# Side-chain choices in a minibinder against a Veillonella thioesterase

The starting design was a helical minibinder of 76 residues, and the prediction could not settle where it sat on its target, a PaaI family thioesterase from an unclassified Veillonella. All structures and binding effects described here were computed, not measured.

Target sequence: MTDTKDTNVVHATQAEIDARMAEKIQKAPKREEGTLYSCLDFTDPVIVGNTFTSKMKLGKFHAQPFGWLNGGATLAYAEDLSGWVSYLLLPEGKYAVGQNITAQHLRPTKAEGYLHASGEMVLVGRNSHVFNIKFTNDEGKLISLIAVTGIVVDVNRDQEQK

Starting binder sequence: DDVDELLALLEQRRRELEPFMGEMPPELAKAVRILVRRAEDLLEGDVFPSDRIQAEGQIDQLARVLRRARRARAAA

Structure prediction before any mutation:
Amino acid sequence: MTDTKDTNVVHATQAEIDARMAEKIQKAPKREEGTLYSCLDFTDPVIVGNTFTSKMKLGKFHAQPFGWLNGGATLAYAEDLSGWVSYLLLPEGKYAVGQNITAQHLRPTKAEGYLHASGEMVLVGRNSHVFNIKFTNDEGKLISLIAVTGIVVDVNRDQEQK
Amino acid sequence: DDVDELLALLEQRRRELEPFMGEMPPELAKAVRILVRRAEDLLEGDVFPSDRIQAEGQIDQLARVLRRARRARAAA
């Protein structure tokens, strides 16, 4: 089933999507320690059709004072993950900036093991992307539902416009 | 250690994929080579936690490509 024809982005086979993802990942430098991105400790997304997956290794960094996963860490994860997905979907010279994030934290889970992200591309438009992301723990329990809206911007215009 | 385990797994995926490289679409074959090289680069020298998780994710993606390649051959 190819749902890519229902988007305004590009008709692409899974092989083409995989190739674009690998190329963009190869161009990325090794992640700098001490940044939010590196401290969150999550895998680059894997895109399959109009869905994507990732996992975040949980530890003390992600814990609130009582040892449970901090909902704020899940929010930061959703934000960074969504940005990566948008970047992988977009042509050179474009990226997405966060506009809105809405979260429902539905179940506590301990800050250990992995938090698994399973995303759906609700809208992949020329000017905006909307993703719904489901987060589960290693037991498969639903932990959070997060919707992220990103706005597509042109890198080349930011520095030269008045 | 954990880096050696990931390197061994990466080599296993590379070997398992080798028979399929001529059968898959060229863009996918290119992606496989890029993912392997990137994972090798991440696991060289001083390996930080962020390098390890990225390499782990890329090895997971190689496993997904392998499963797809095996299904395609079985259907032929």

Each mutant was made from the working design, meaning the best binder up to that point, and was compared with it. Mutations always refer to the binder.

## 1. A31→Q

A31→Q ranked worse than the starting design and was dropped. It replaced a methyl group in helix 2 with a longer, polar amide. Neither version had a reliable placement, so no contact could explain the result.

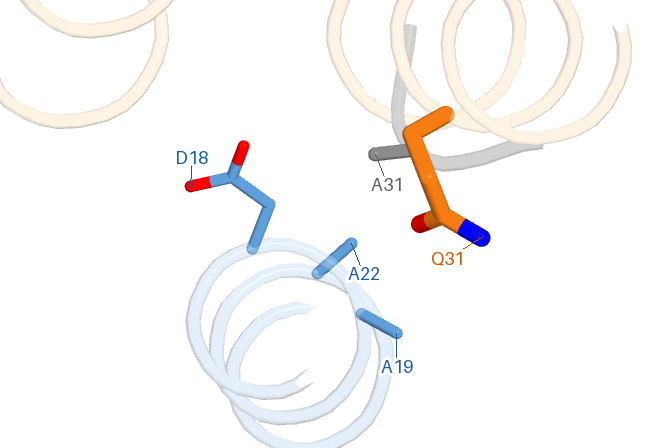
A31→Q, with the old side chain in gray, the new one in orange and target residues D18, A19 and A22 in blue. Throughout, dashed lines are the polar contacts of just the one model drawn; a bond that most other predictions lack is treated as absent in the text.

## 2. P25→I

P25→I was predicted to be neutral. The mutant could be placed on the target, with its new loop isoleucine against target A15, but this hydrophobic contact brought no clear advantage. Proline stayed.

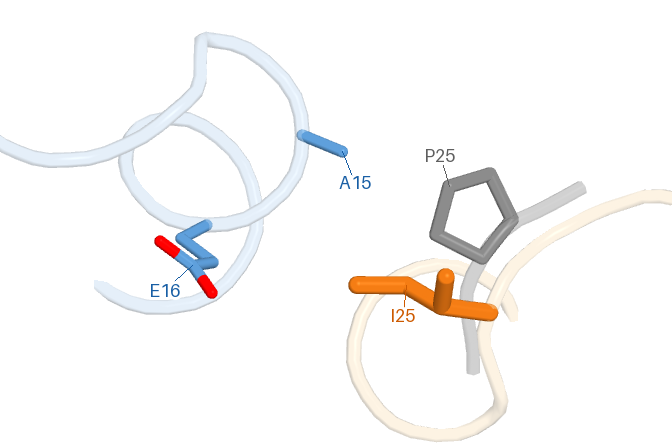
P25→I beside target A15 and E16.

## 3. E27→V/I34→V

The double mutant E27→V/I34→V underperformed in silico and was discarded. Helix 2 lost a negative charge and gained two valines, which generally suit helices poorly. That may have contributed, but there was no dependable model of the interface to consult.

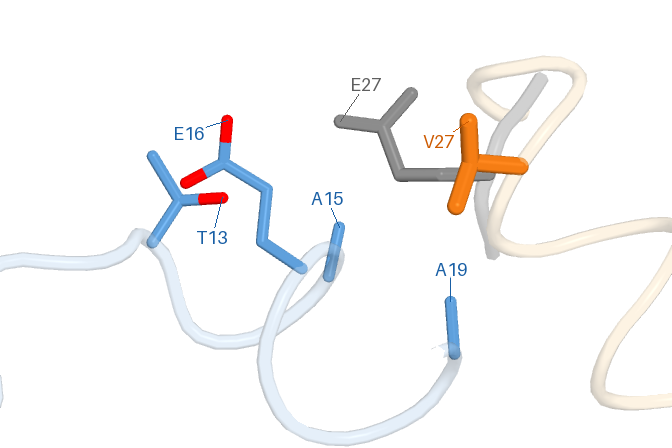
E27→V with target T13, A15, E16 and A19.

## 4. E44→W/D46→Q

E44→W/D46→Q was computed to be unfavorable. Two acidic residues in the loop after helix 2 became a bulky aromatic and a neutral amide. The binder's position remained uncertain, leaving the cause unknown, and both acids were retained.

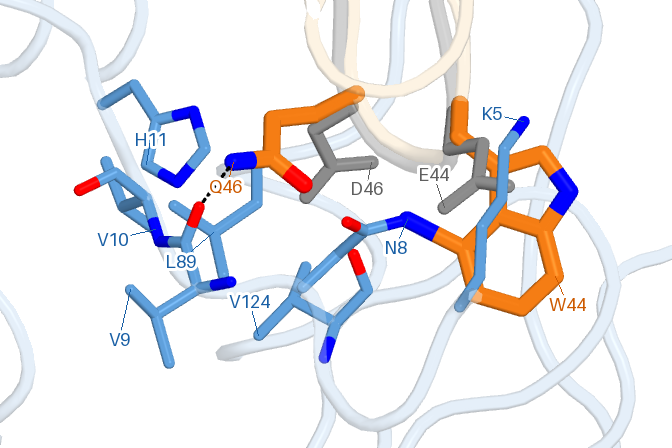
E44→W/D46→Q, with the old binder laid onto the new pose, near target K5, N8, V9, V10, H11, L89 and V124.

## 5. L28→F

By the score, L28→F was inferior to the working design, so leucine stayed. This helix 2 position remained hydrophobic but gained a rigid ring. The extra bulk may have been unwelcome, though neither version docked reliably enough to show it.

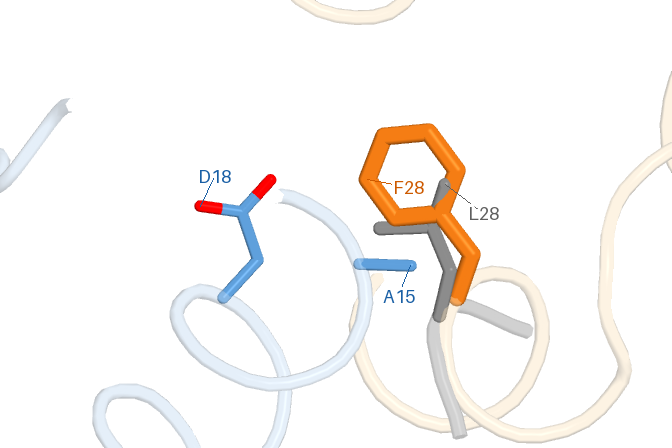
L28→F beside target A15 and D18.

## 6. L28→D/I34→M

L28→D/I34→M was predicted to be deleterious and was not kept. In helix 2, one branched hydrophobic residue became an acid and another a flexible methionine. With no trustworthy pose and two simultaneous changes, the loss could not be assigned to either.

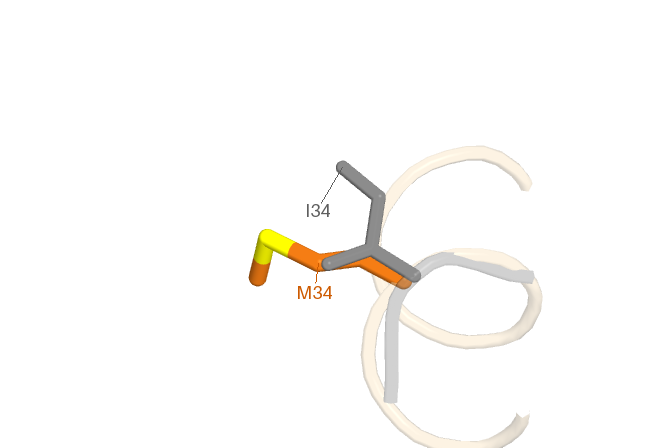
I34→M, with the old binder laid onto the new pose and no target residue close enough to draw.

## 7. D41→R/V65→I

D41→R/V65→I outperformed the starting sequence in silico and became the working design. The binder now had a defined placement, in which R41 of helix 2 grazed target Q26 and I65 of helix 3 lightly touched target D18. Such faint contacts explained little. Reversing a charge on an acidic binder, or improving helix packing with isoleucine, might have helped, but neither mutation was tested alone.

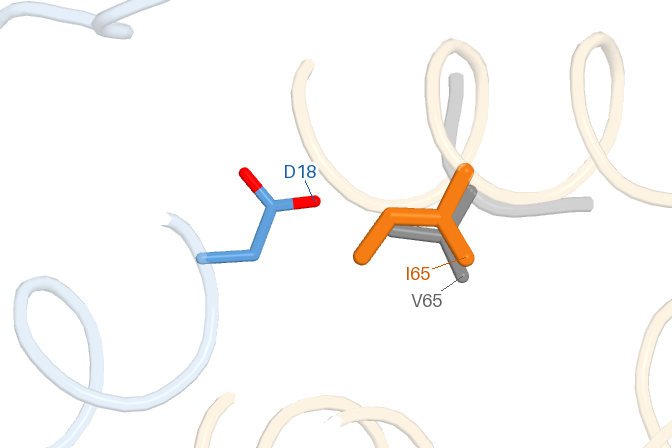
V65→I beside target D18.

## 8. D1→M/F48→I

D1→M/F48→I ranked better, and both mutations were carried forward. The binder's first residue made no lasting contact with the target in either form. In the loop, I48 lay against target E33 just as the larger F48 had, while binder S50 lost its hydrogen bond to E33. The contacts did not account for the gain.

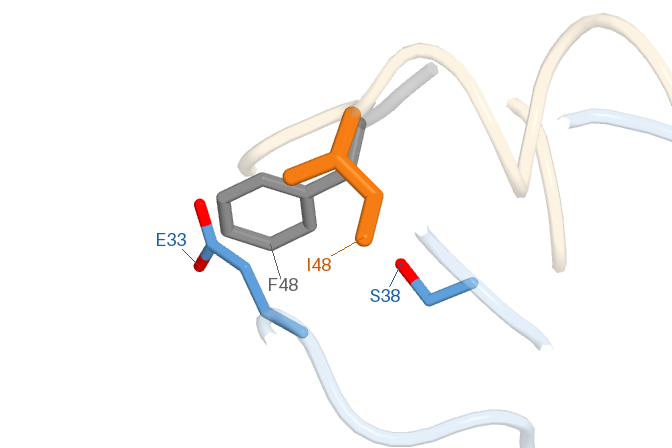
F48→I with target E33 and S38.

## 9. R68→Y

R68→Y left the ranking essentially unchanged and was not adopted. The helix 3 arginine had rested against target Q14, whereas tyrosine found no steady partner. Elsewhere, binder I34 gained contact with target E23 and binder A31 lost contact with target A19, so gains and losses may have cancelled.

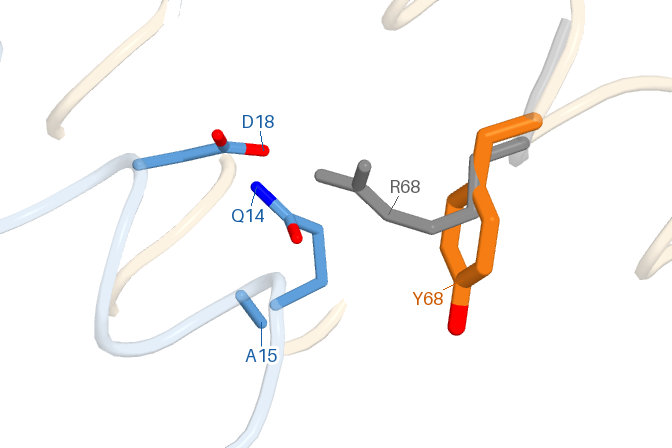
R68→Y with target Q14, A15 and D18.

## 10. R38→V

R38→V was predicted to be beneficial and entered the working design. The helix 2 arginine had packed against target I25 and hydrogen-bonded to its backbone, while valine leaned on the neighboring Q26. A long, charged side chain is costly to immobilize and strip of water, so compact nonpolar packing may have been worth more here than the hydrogen bond.

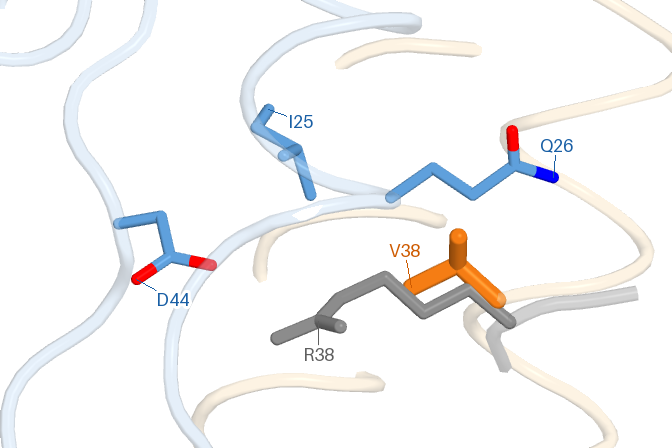
R38→V among target I25, Q26 and D44.

## 11. L35→E/E56→L

L35→E/E56→L was computed to be strongly unfavorable and was rejected. In helix 2, L35 had covered target A22. In helix 3, E56 had lain against target K55, forming a salt bridge with it and a hydrogen bond with target Y114. Neither replacement held a steady contact. Binder P25 and L28 also came away from target A15, and the salt bridge between binder D51 and target K30 disappeared.

Both swaps plausibly mismatched the surface, since a carboxylate suits a methyl group poorly and leucine cannot pair with a lysine's charge. Their separate costs were unknown.

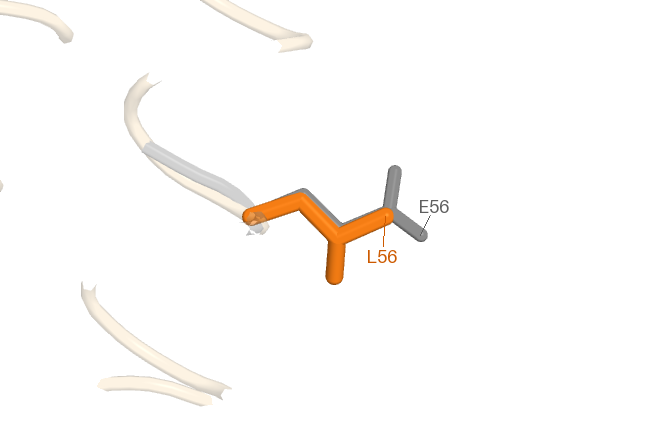
E56→L, with the old binder laid onto the new pose and no target residue within drawing distance.

## 12. R37→S

R37→S ranked about level with the working design, which kept its arginine. That helix 2 side chain had only brushed target Q26, and serine made no persistent contact. The position appeared to contribute little to the interface.

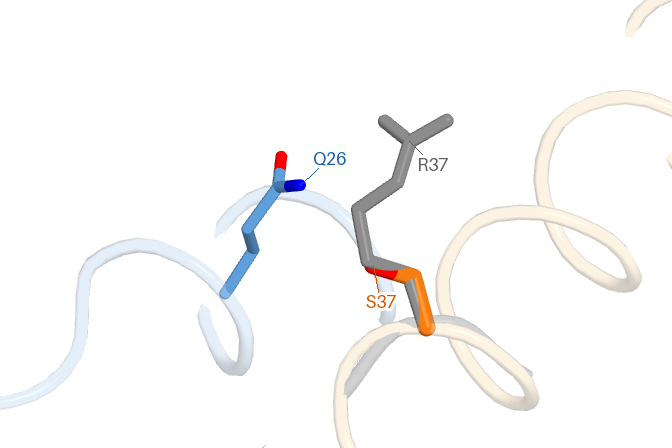
R37→S near target Q26.

## 13. L28→A

L28→A was superior by the score and was carried forward. Leucine had packed against target A15 and D18, whereas alanine only just reached A15. Its helix 2 neighbors made new contacts: E27 moved from target A19 to E16, binder K30 met target E23, and A31 met target D18. The smaller side chain may have let the helix settle more favorably, a reading consistent with the poorer rankings of the earlier mutants carrying phenylalanine or aspartate here.

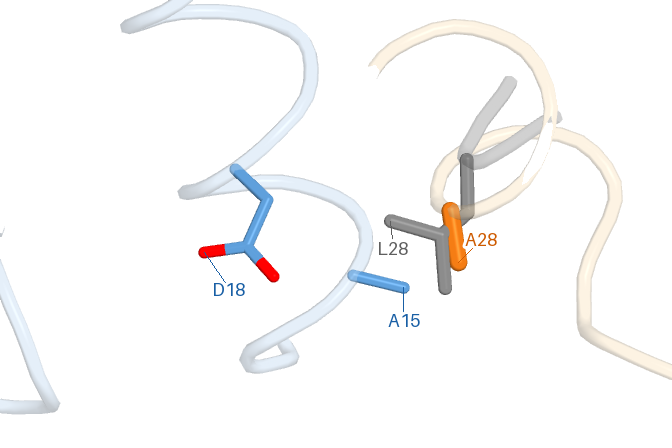
L28→A beside target A15 and D18.

## 14. A31→K

A31→K ranked far worse, and alanine was retained. A31 had sat against target D18, and with lysine the binder no longer had a reliable placement. Although lysine could in principle pair with that aspartate, there was probably too little room for it. Crowding would also fit the earlier result with glutamine.

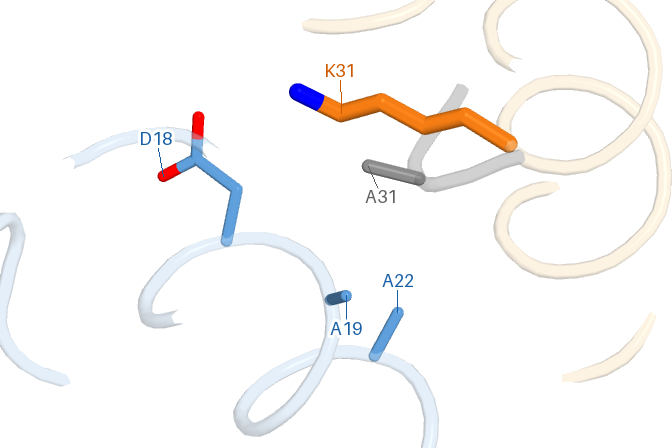
A31→K with target D18, A19 and A22.

## 15. K30→Y/Q61→V

K30→Y/Q61→V was predicted to be highly deleterious and was set aside. Binder K30 had formed a salt bridge with target E23, while tyrosine lay on target A19 instead. In helix 3, V61 kept glutamine's contact with target V46 and added M21, but could not supply its hydrogen bond to target D18.

Binder Q58, R64 and I65 gained packing against target I25, V48 and D18, respectively. However, binder I34 left target E23, and the hydrogen bonds from binder Q54 to target D44 and from binder E56 to target Y114 were lost. The added packing apparently could not replace the polar pairings.

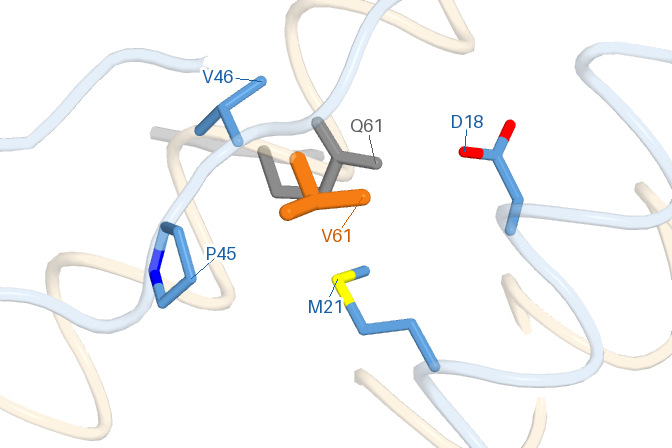
Q61→V among target D18, M21, P45 and V46.

## 16. A31→H/S50→D

A31→H/S50→D underperformed in silico by a wide margin and was not kept. Binder A31 had contacted target D18, and S50 in helix 3 had contacted target S38, but the mutant could not be placed with confidence. Histidine may have crowded position 31, as suspected for glutamine and lysine, though the new charge at position 50 could also have contributed.

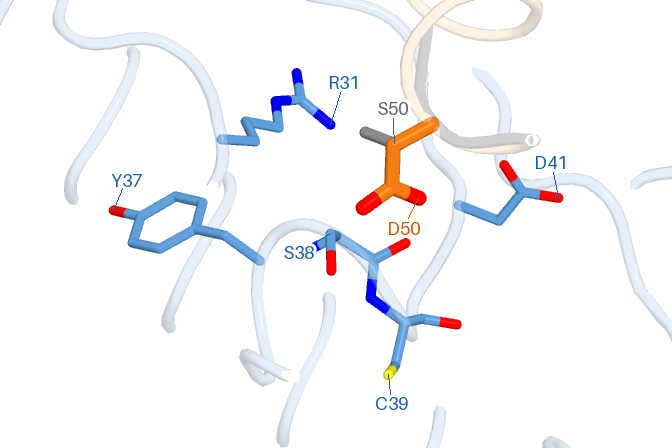
S50→D, with the mutant laid onto the earlier design's pose, near target R31, Y37, S38, C39 and D41.

## The final design and what the target favors

The best design overall was mutant 13, carrying D1→M/L28→A/R38→V/D41→R/F48→I/V65→I. It ranked far better than the start, and its interface was predicted with confidence.

Final binder sequence: MDVDELLALLEQRRRELEPFMGEMPPEAAKAVRILVRVAERLLEGDVIPSDRIQAEGQIDQLARILRRARRARAAA

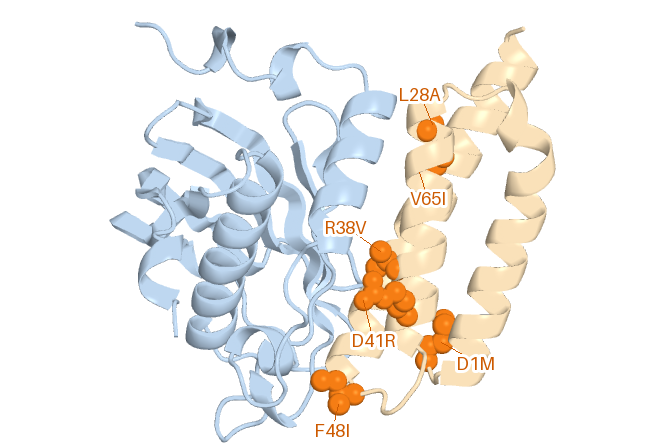
The final complex, with the target in pale blue, the binder in pale orange and the side chains that differ from the start as orange spheres.

The predictions favored a binder whose helix 2 presented a compact, nonpolar face to the target helix running from Q14 to Q26. That meant alanines at binder positions 28 and 31, I34 and L35 over target A22, and V38 against target Q26. Alongside them, binder K30 supplied a positive charge for target E23.

On helix 3, the favored design offered mostly polar partners. Binder D51 paired with target K30, E56 and D60 with target K55, and R68 with target D18, although tyrosine was tolerated at 68. Hydrogen bonds joined binder Q54 and Q58 to target D44, E56 to target Y114, Q61 to target D18, and R64 to target T53. Binder I53 added packing against target D41, F42 and T43. Several of these binder positions were never mutated, so their roles rested on the modelled structure alone.

The predictions disfavored larger side chains at binder positions 28 and 31, even with an opposite charge nearby. On the evidence of double mutants, they also argued against putting a charge at position 35 and against trading the polar groups at 30, 56 and 61 for hydrophobic packing.